Student: What is the target, and where does the binder sit on it?

Tutor: It is a pentapeptide repeat-containing protein from Ralstonia, possibly just one domain. A nanobody is modelled against a helical surface, an acidic loop and neighboring strands. All structures here are predicted, and the binding verdicts are computed from them rather than measured.

Student: Here is the target: MRFKGEYFGCDFGDWDDVNVSSVSDCDFSEARMHGCRFLNAEMTGIVMPPWPCFCLNDPSKARDFVMSKPWPKSMGLTLDIYTDTDPECVAIVADASVMADKDKISLDEVRALLKDIPGMRIKG

And the starting nanobody: QVQLQESGGGLVEAGGSLRLSCLGSGLTSILSARGWFRQAPGKEREFVASITSGNGYTNYADSVKGRFTISRDNAKNTVYLQMSSLKPEDTAVYYCAGFTFYLGEVWGQGTQVTVSS

The two are predicted to dock like this:
Amino acid sequence: MRFKGEYFGCDFGDWDDVNVSSVSDCDFSEARMHGCRFLNAEMTGIVMPPWPCFCLNDPSKARDFVMSKPWPKSMGLTLDIYTDTDPECVAIVADASVMADKDKISLDEVRALLKDIPGMRIKG
Amino acid sequence: QVQLQESGGGLVEAGGSLRLSCLGSGLTSILSARGWFRQAPGKEREFVASITSGNGYTNYADSVKGRFTISRDNAKNTVYLQMSSLKPEDTAVYYCAGFTFYLGEVWGQGTQVTVSS
């Protein structure tokens, strides 16, 4: 199933939060996603949107890395929120252009800051 | 619908202390974090401190580390900013903000803090 359009603050997996019967074969390659969580979902076979969207797998496991270094203020708040998730959240998908706009930095700068976070996946 | 109301601002001498409160009302369960920001005359609003709603992870601006402490009282739906060792440079309007998981923002009206030398 291919998803098009914008998905802000959506949850997928455990609950029928969107009109989707299964997330395992979902294609988000044409979607813009921000602040979306995958809860207890099997991520195999899910096609993620490309940059400037990014996917952070197992976000709670990135907490120590996030604490170990400084961040632009809005990115730091966002990463605190993302890493404050329960282990049932197996992935978060977000739009780096939102971060770039809020911190008044380039998308290239945001990508350089994100790329080394444990569990980070960037397509394209 | 979520509303945030600050209180506790005022005039204080340098070296003194002040405690700001941020009372939440309405559907505050949608907030993944609350924080404090401040804006001095002629300057851009700047981050002061934040606390996440889950595990209570805190973060502070370098300019306030060791002097300010953010905390929460979930039973009262209130977030606090304990300010100590205040300096004239801390003079600003202090805003409470709440943030949803998708970075939606809720802001209070602000409370004035004035630190005299």

Numbering runs sequentially along each chain, without an antibody scheme. What happens in the first step, with binder mutations Thr52→Asn, Leu103→Gln and Glu105→Trp?

Tutor: Predicted binding is far weaker. Originally, Thr52 in CDR2 rests against target Asp80 and hydrogen-bonds to Asp84. In CDR3, Leu103 touches target Thr78 and Lys102, while Glu105 forms a salt bridge with that lysine. The mutant cannot be placed reliably, and no single mutation can be blamed.

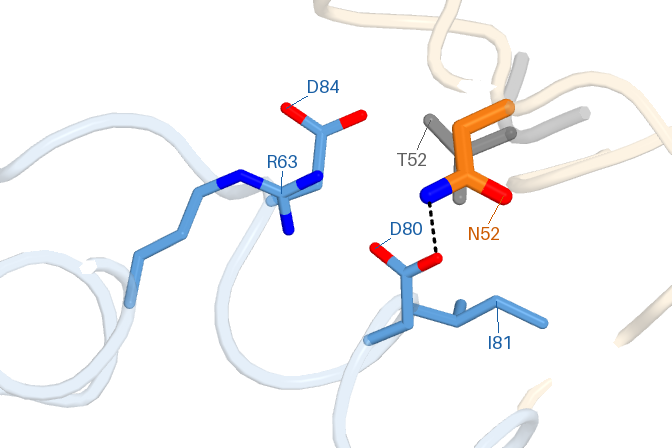
Thr52→Asn near target Asp80 and Asp84, with the old side chain gray, the new one orange and target residues blue. Here and below, any dashes link polar atoms that lie close in one sampled model; the text counts only contacts that most of the models share.

Student: What about Tyr102→Thr on the starting design?

Tutor: It scores above the start and becomes the incumbent, the best design so far. This CDR3 position trades tyrosine's contact with target Gly9 for packing and a backbone hydrogen bond with His34. The smaller side chain may let the loop settle against that strand.

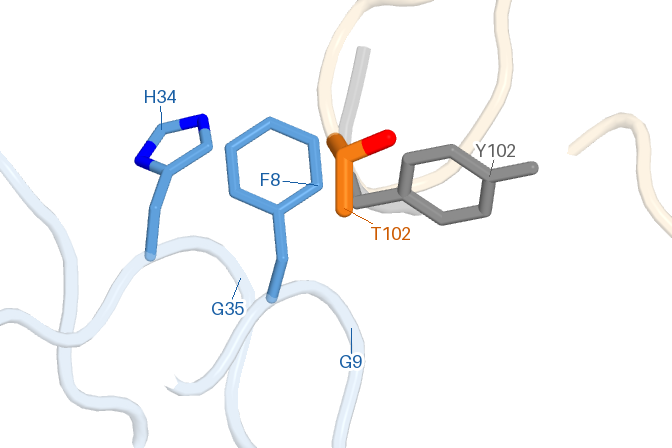
Tyr102→Thr beside target Gly9 and His34.

Student: Keeping Thr102, what do Asn55→Arg, Phe101→Tyr and Glu105→Ser do?

Tutor: The calculation disfavors them. In CDR2, Arg55 keeps the backbone hydrogen bond to target Asp84 but loses asparagine's side-chain bond, instead reaching the Thr85 backbone and pairing with Asp86. Tyr101 retains phenylalanine's target neighbors: Gly35, Arg37, Ile81, Tyr82, Thr85 and Ile92. Ser105 gives up the salt bridge, and Thr102 loses its bond to target His34. These losses may outweigh the gains, which include binder Leu103 touching target Leu77.

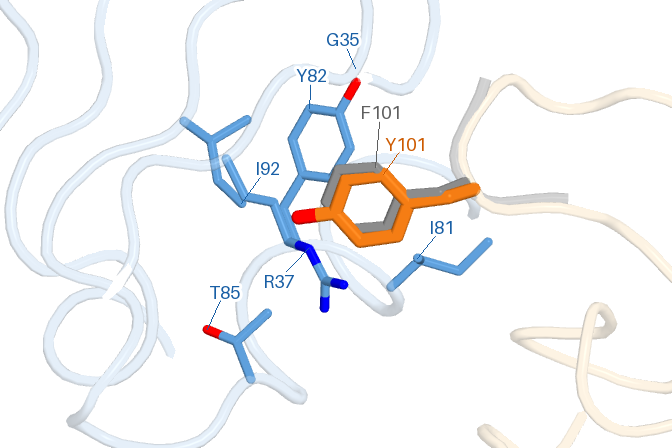
Phe101→Tyr among target Arg37, Ile81, Tyr82 and Ile92.

Student: And Phe101→Tyr alone?

Tutor: Predicted affinity is far lower than the incumbent's. The ring loses only its contact with target Thr85. An added hydroxyl may be costly to bury in this partly hydrophobic pocket, though the contacts don't explain why the drop exceeds the previous step's.

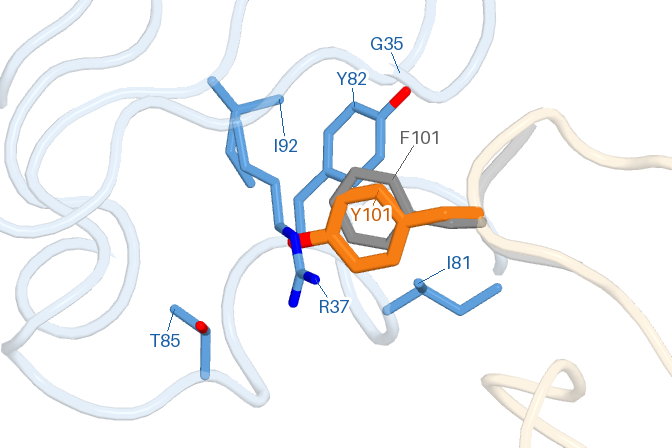
Phe101→Tyr with target Gly35, Tyr82, Thr85 and Ile92.

Student: How does Tyr57→Glu fare?

Tutor: It scores far below the incumbent. Tyr57 in CDR2 lies against target Arg63 and Asp84, whereas the mutant has no dependable docking. Glutamate could in principle pair with the arginine, but it removes a broad ring and probably brings negative charge too near the aspartate.

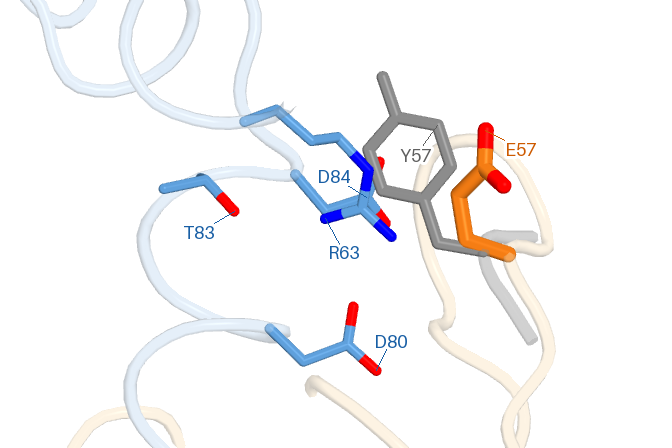
Tyr57→Glu near target Arg63 and Asp84.

Student: What comes of Ser32→Gln, Gly54→Glu and Asn55→Asp?

Tutor: That design is predicted to bind far worse. In the incumbent, Ser32 in CDR1 touches target Ile81, and binder Gly54 and Asn55 hydrogen-bond to target Asp84. The new arrangement is uncertain. Repulsion between the added acids and the acidic loop is plausible, but the larger residue at 32 could also contribute.

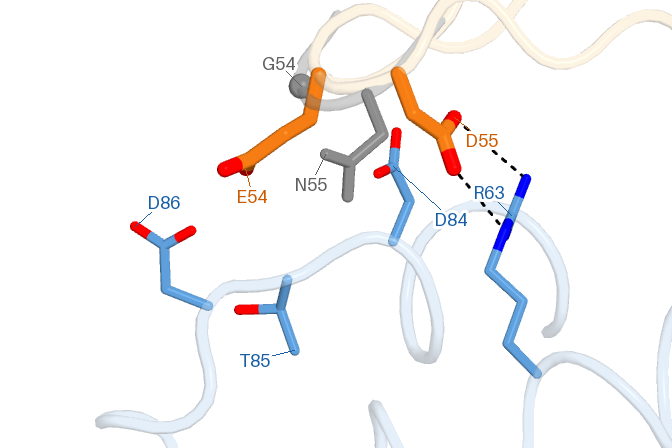
Asn55→Asp and Gly54→Glu by target Asp84, Thr85 and Asp86.

Student: What does Thr52→Asn do by itself?

Tutor: It is strongly disfavored by the calculation. Threonine's contacts with target Asp80 and Asp84 give way to an unresolved interface. Asparagine can also donate hydrogen bonds, so threonine's shape and hydroxyl placement probably matter. This mutation could be enough to account for the first step's result.

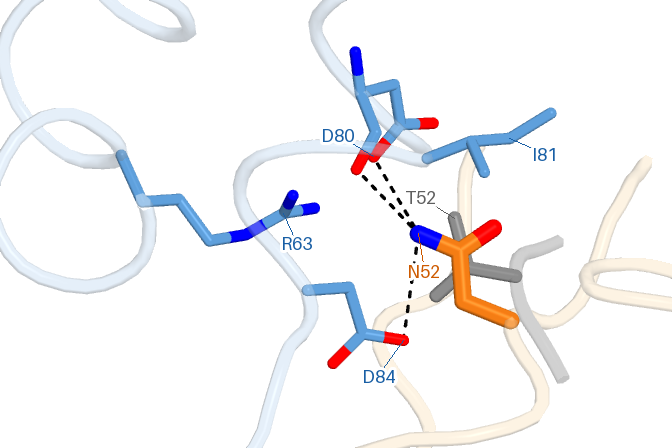
Thr52→Asn with target Arg63, Asp80, Ile81 and Asp84.

Student: How about Ala33→Tyr, Asn59→Glu and Leu103→Ser?

Tutor: Predicted binding is much weaker. Beforehand, binder Ala33 sits on target Ile81, binder Asn59 grazes Asp80, and binder Leu103 meets Thr78 and Lys102. No trustworthy complex emerges afterward. Crowding at 33, repulsion at 59 and lost packing at 103 are all candidates that this step cannot separate.

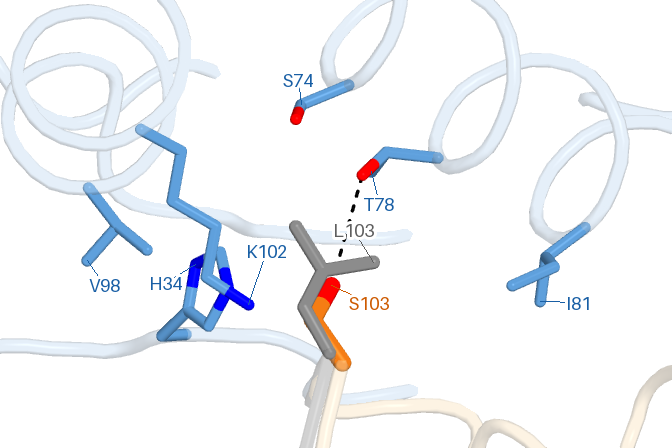
Leu103→Ser near target Thr78 and Lys102.

Student: And Tyr57→Gly, Phe99→Leu and Phe101→Ala?

Tutor: They score far below the incumbent. Each removes an aromatic ring from the target surface: Tyr57 from Arg63 and Asp84, Phe99 in CDR3 from Leu77, and Phe101 from the pocket around Tyr82. Lost packing is a likely cause, although the mutant's placement is too uncertain to inspect.

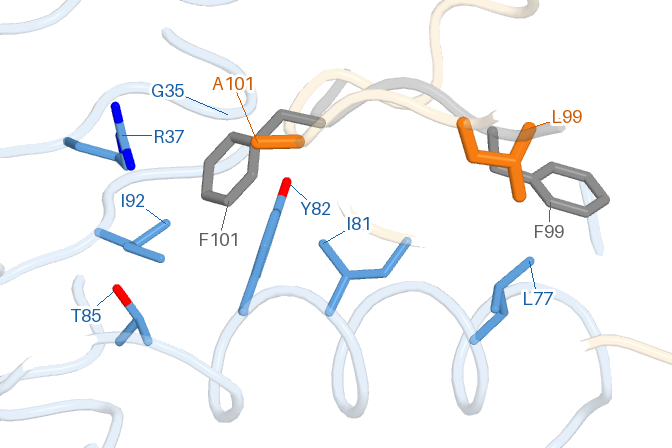
Phe101→Ala and Phe99→Leu with target Leu77, Ile81 and Tyr82.

Student: What is the result of Thr52→Glu?

Tutor: Predicted affinity falls sharply, and no reliable bound arrangement appears. A hydroxyl that bonds to target Asp84 becomes a longer, negative side chain between Asp80 and Asp84. Repulsion may contribute, but since neutral asparagine also fares badly, a snug fit for threonine better explains both.

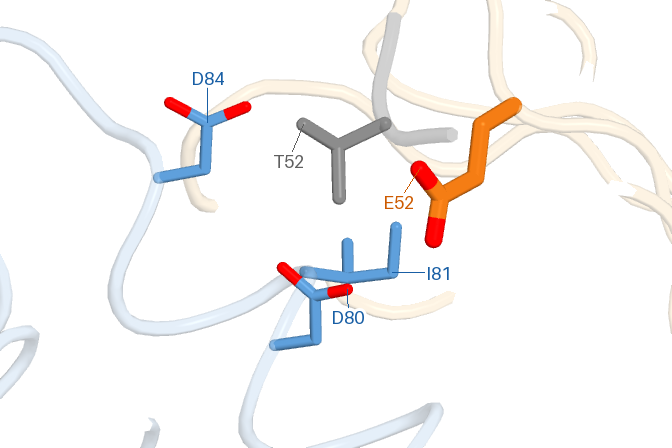
Thr52→Glu beside target Asp80, Ile81 and Asp84.

Student: What happens with Gly54→Ser, Phe99→Ile and Thr102→Glu?

Tutor: The combination is predicted to bind far worse. Ser54 keeps the backbone bond to target Asp84 and adds packing there, while binder Ser53 gains a backbone bond to it. Ile99 touches target Ile81 as well as Leu77. Glu102 keeps its bond to target His34 but shifts its packing to Gly9. These contacts look reasonable and don't explain the drop.

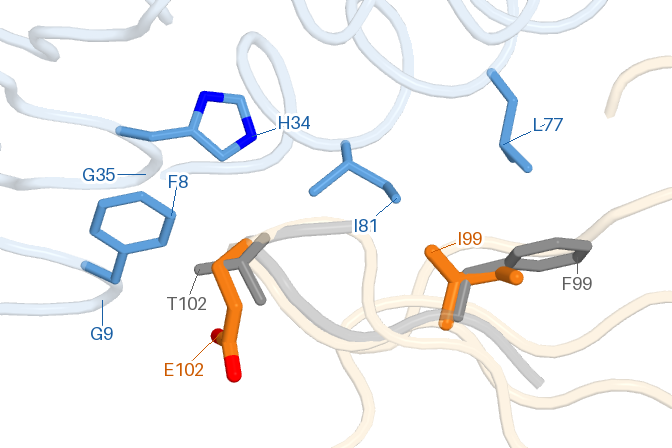
Thr102→Glu and Phe99→Ile with target Gly9, His34, Leu77 and Ile81.

Student: What about Gly54→Lys?

Tutor: The calculation favors it, so Lys54 joins Thr102 in the incumbent. The backbone bond to target Asp84 remains, while the lysine lies along Asp84 and Asp86 and forms a salt bridge with the latter. Binder Ser53 also gains a backbone bond to Asp84. Positive charge here seems to complement the acidic loop without disturbing its existing bonds.

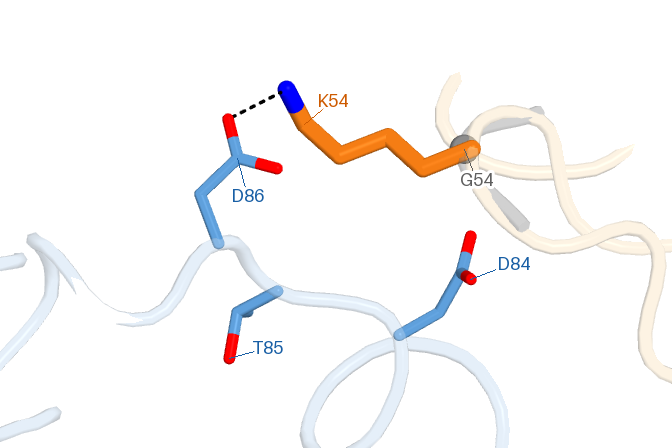
Gly54→Lys beside target Asp84, Thr85 and Asp86.

Student: From there, what do Phe101→Met, Thr102→Asp and Leu103→Gly give?

Tutor: Predicted binding is stronger, and all three carry forward. Met101 keeps target Gly35, Arg37 and Tyr82 but leaves Ile81 and Ile92. Asp102 exchanges the bond to target His34 for contact with Phe8. Gly103 replaces leucine's packing with a backbone hydrogen bond to target Lys102. A more flexible CDR3 may seat itself differently, but no mutation can be credited individually.

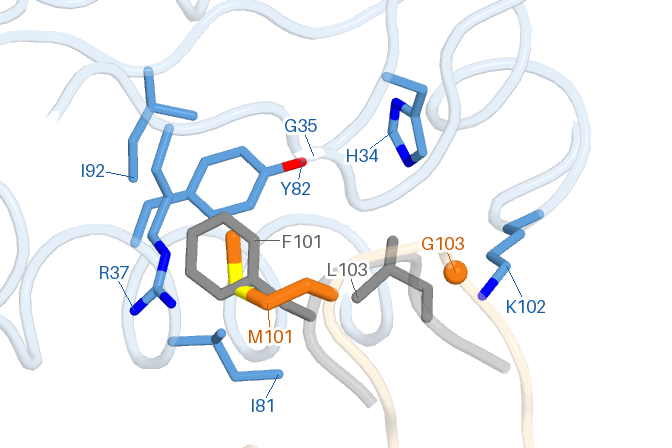
Phe101→Met and Leu103→Gly with target Gly35, Arg37, Tyr82 and Lys102.

Student: How does Phe99→Ile do on that design?

Tutor: It scores below the incumbent. Isoleucine keeps target Leu77 and adds Ile81, and binder Met101 reaches Ile92, but binder Glu105 loses its salt bridge to target Lys102. Swapping the flat ring for a branched side chain may shift CDR3 at that pair's expense.

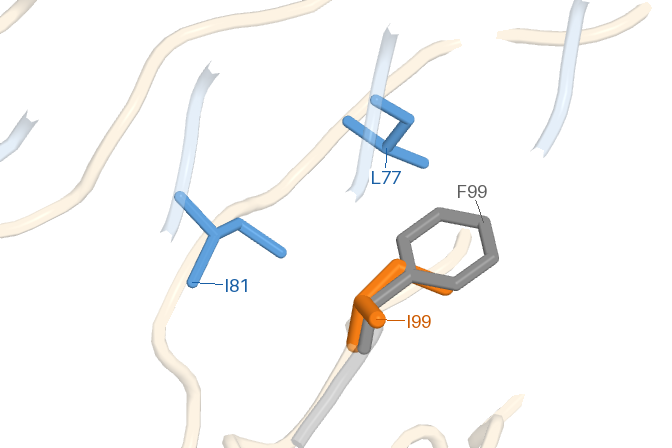
Phe99→Ile near target Leu77 and Ile81.

Student: And Met101→Thr?

Tutor: Predicted affinity is lower, so methionine stays. Threonine still touches target Gly35 and Tyr82 but loses Arg37, probably because it is too short to span the pocket.

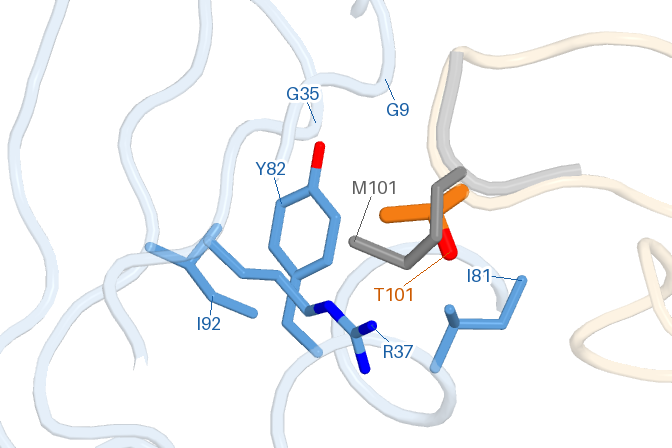
Met101→Thr among target Gly35, Arg37 and Tyr82.

Student: Which design comes out best overall?

Tutor: The one carrying Gly54→Lys, Phe101→Met, Tyr102→Asp and Leu103→Gly. It is predicted to bind far better than the start, with a confidently modelled interface.

Its sequence is: QVQLQESGGGLVEAGGSLRLSCLGSGLTSILSARGWFRQAPGKEREFVASITSKNGYTNYADSVKGRFTISRDNAKNTVYLQMSSLKPEDTAVYYCAGFTMDGGEVWGQGTQVTVSS

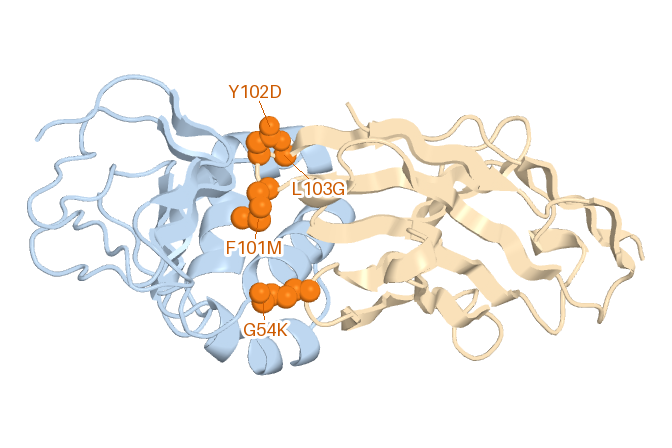
The whole final complex, with the target pale blue, the binder pale orange and side chains that differ from the start as orange spheres.

Student: So what does this target want from a binder?

Tutor: The predictions favor a CDR2 that surrounds target Asp84 with hydrogen bonds from Thr52, Ser53, Lys54 and Asn55. They prefer threonine at 52, a positive side chain at 54 reaching target Asp86, and tyrosine at 57 against target Arg63. The small CDR1 residues Ser32 and Ala33 cover target Ile81.

In CDR3, they favor Phe99 on target Leu77 and a sizable nonpolar residue, methionine or phenylalanine, at 101. The Gly103 backbone and acidic Glu105 hold target Lys102, while position 102 accepts more than one kind of side chain.

They disfavor replacing Thr52 with asparagine or glutamate, isoleucine at 99, and tyrosine or threonine at 101. Every design adding an acid to CDR2 also scores far lower, so negative charge is best kept away from the target's aspartates.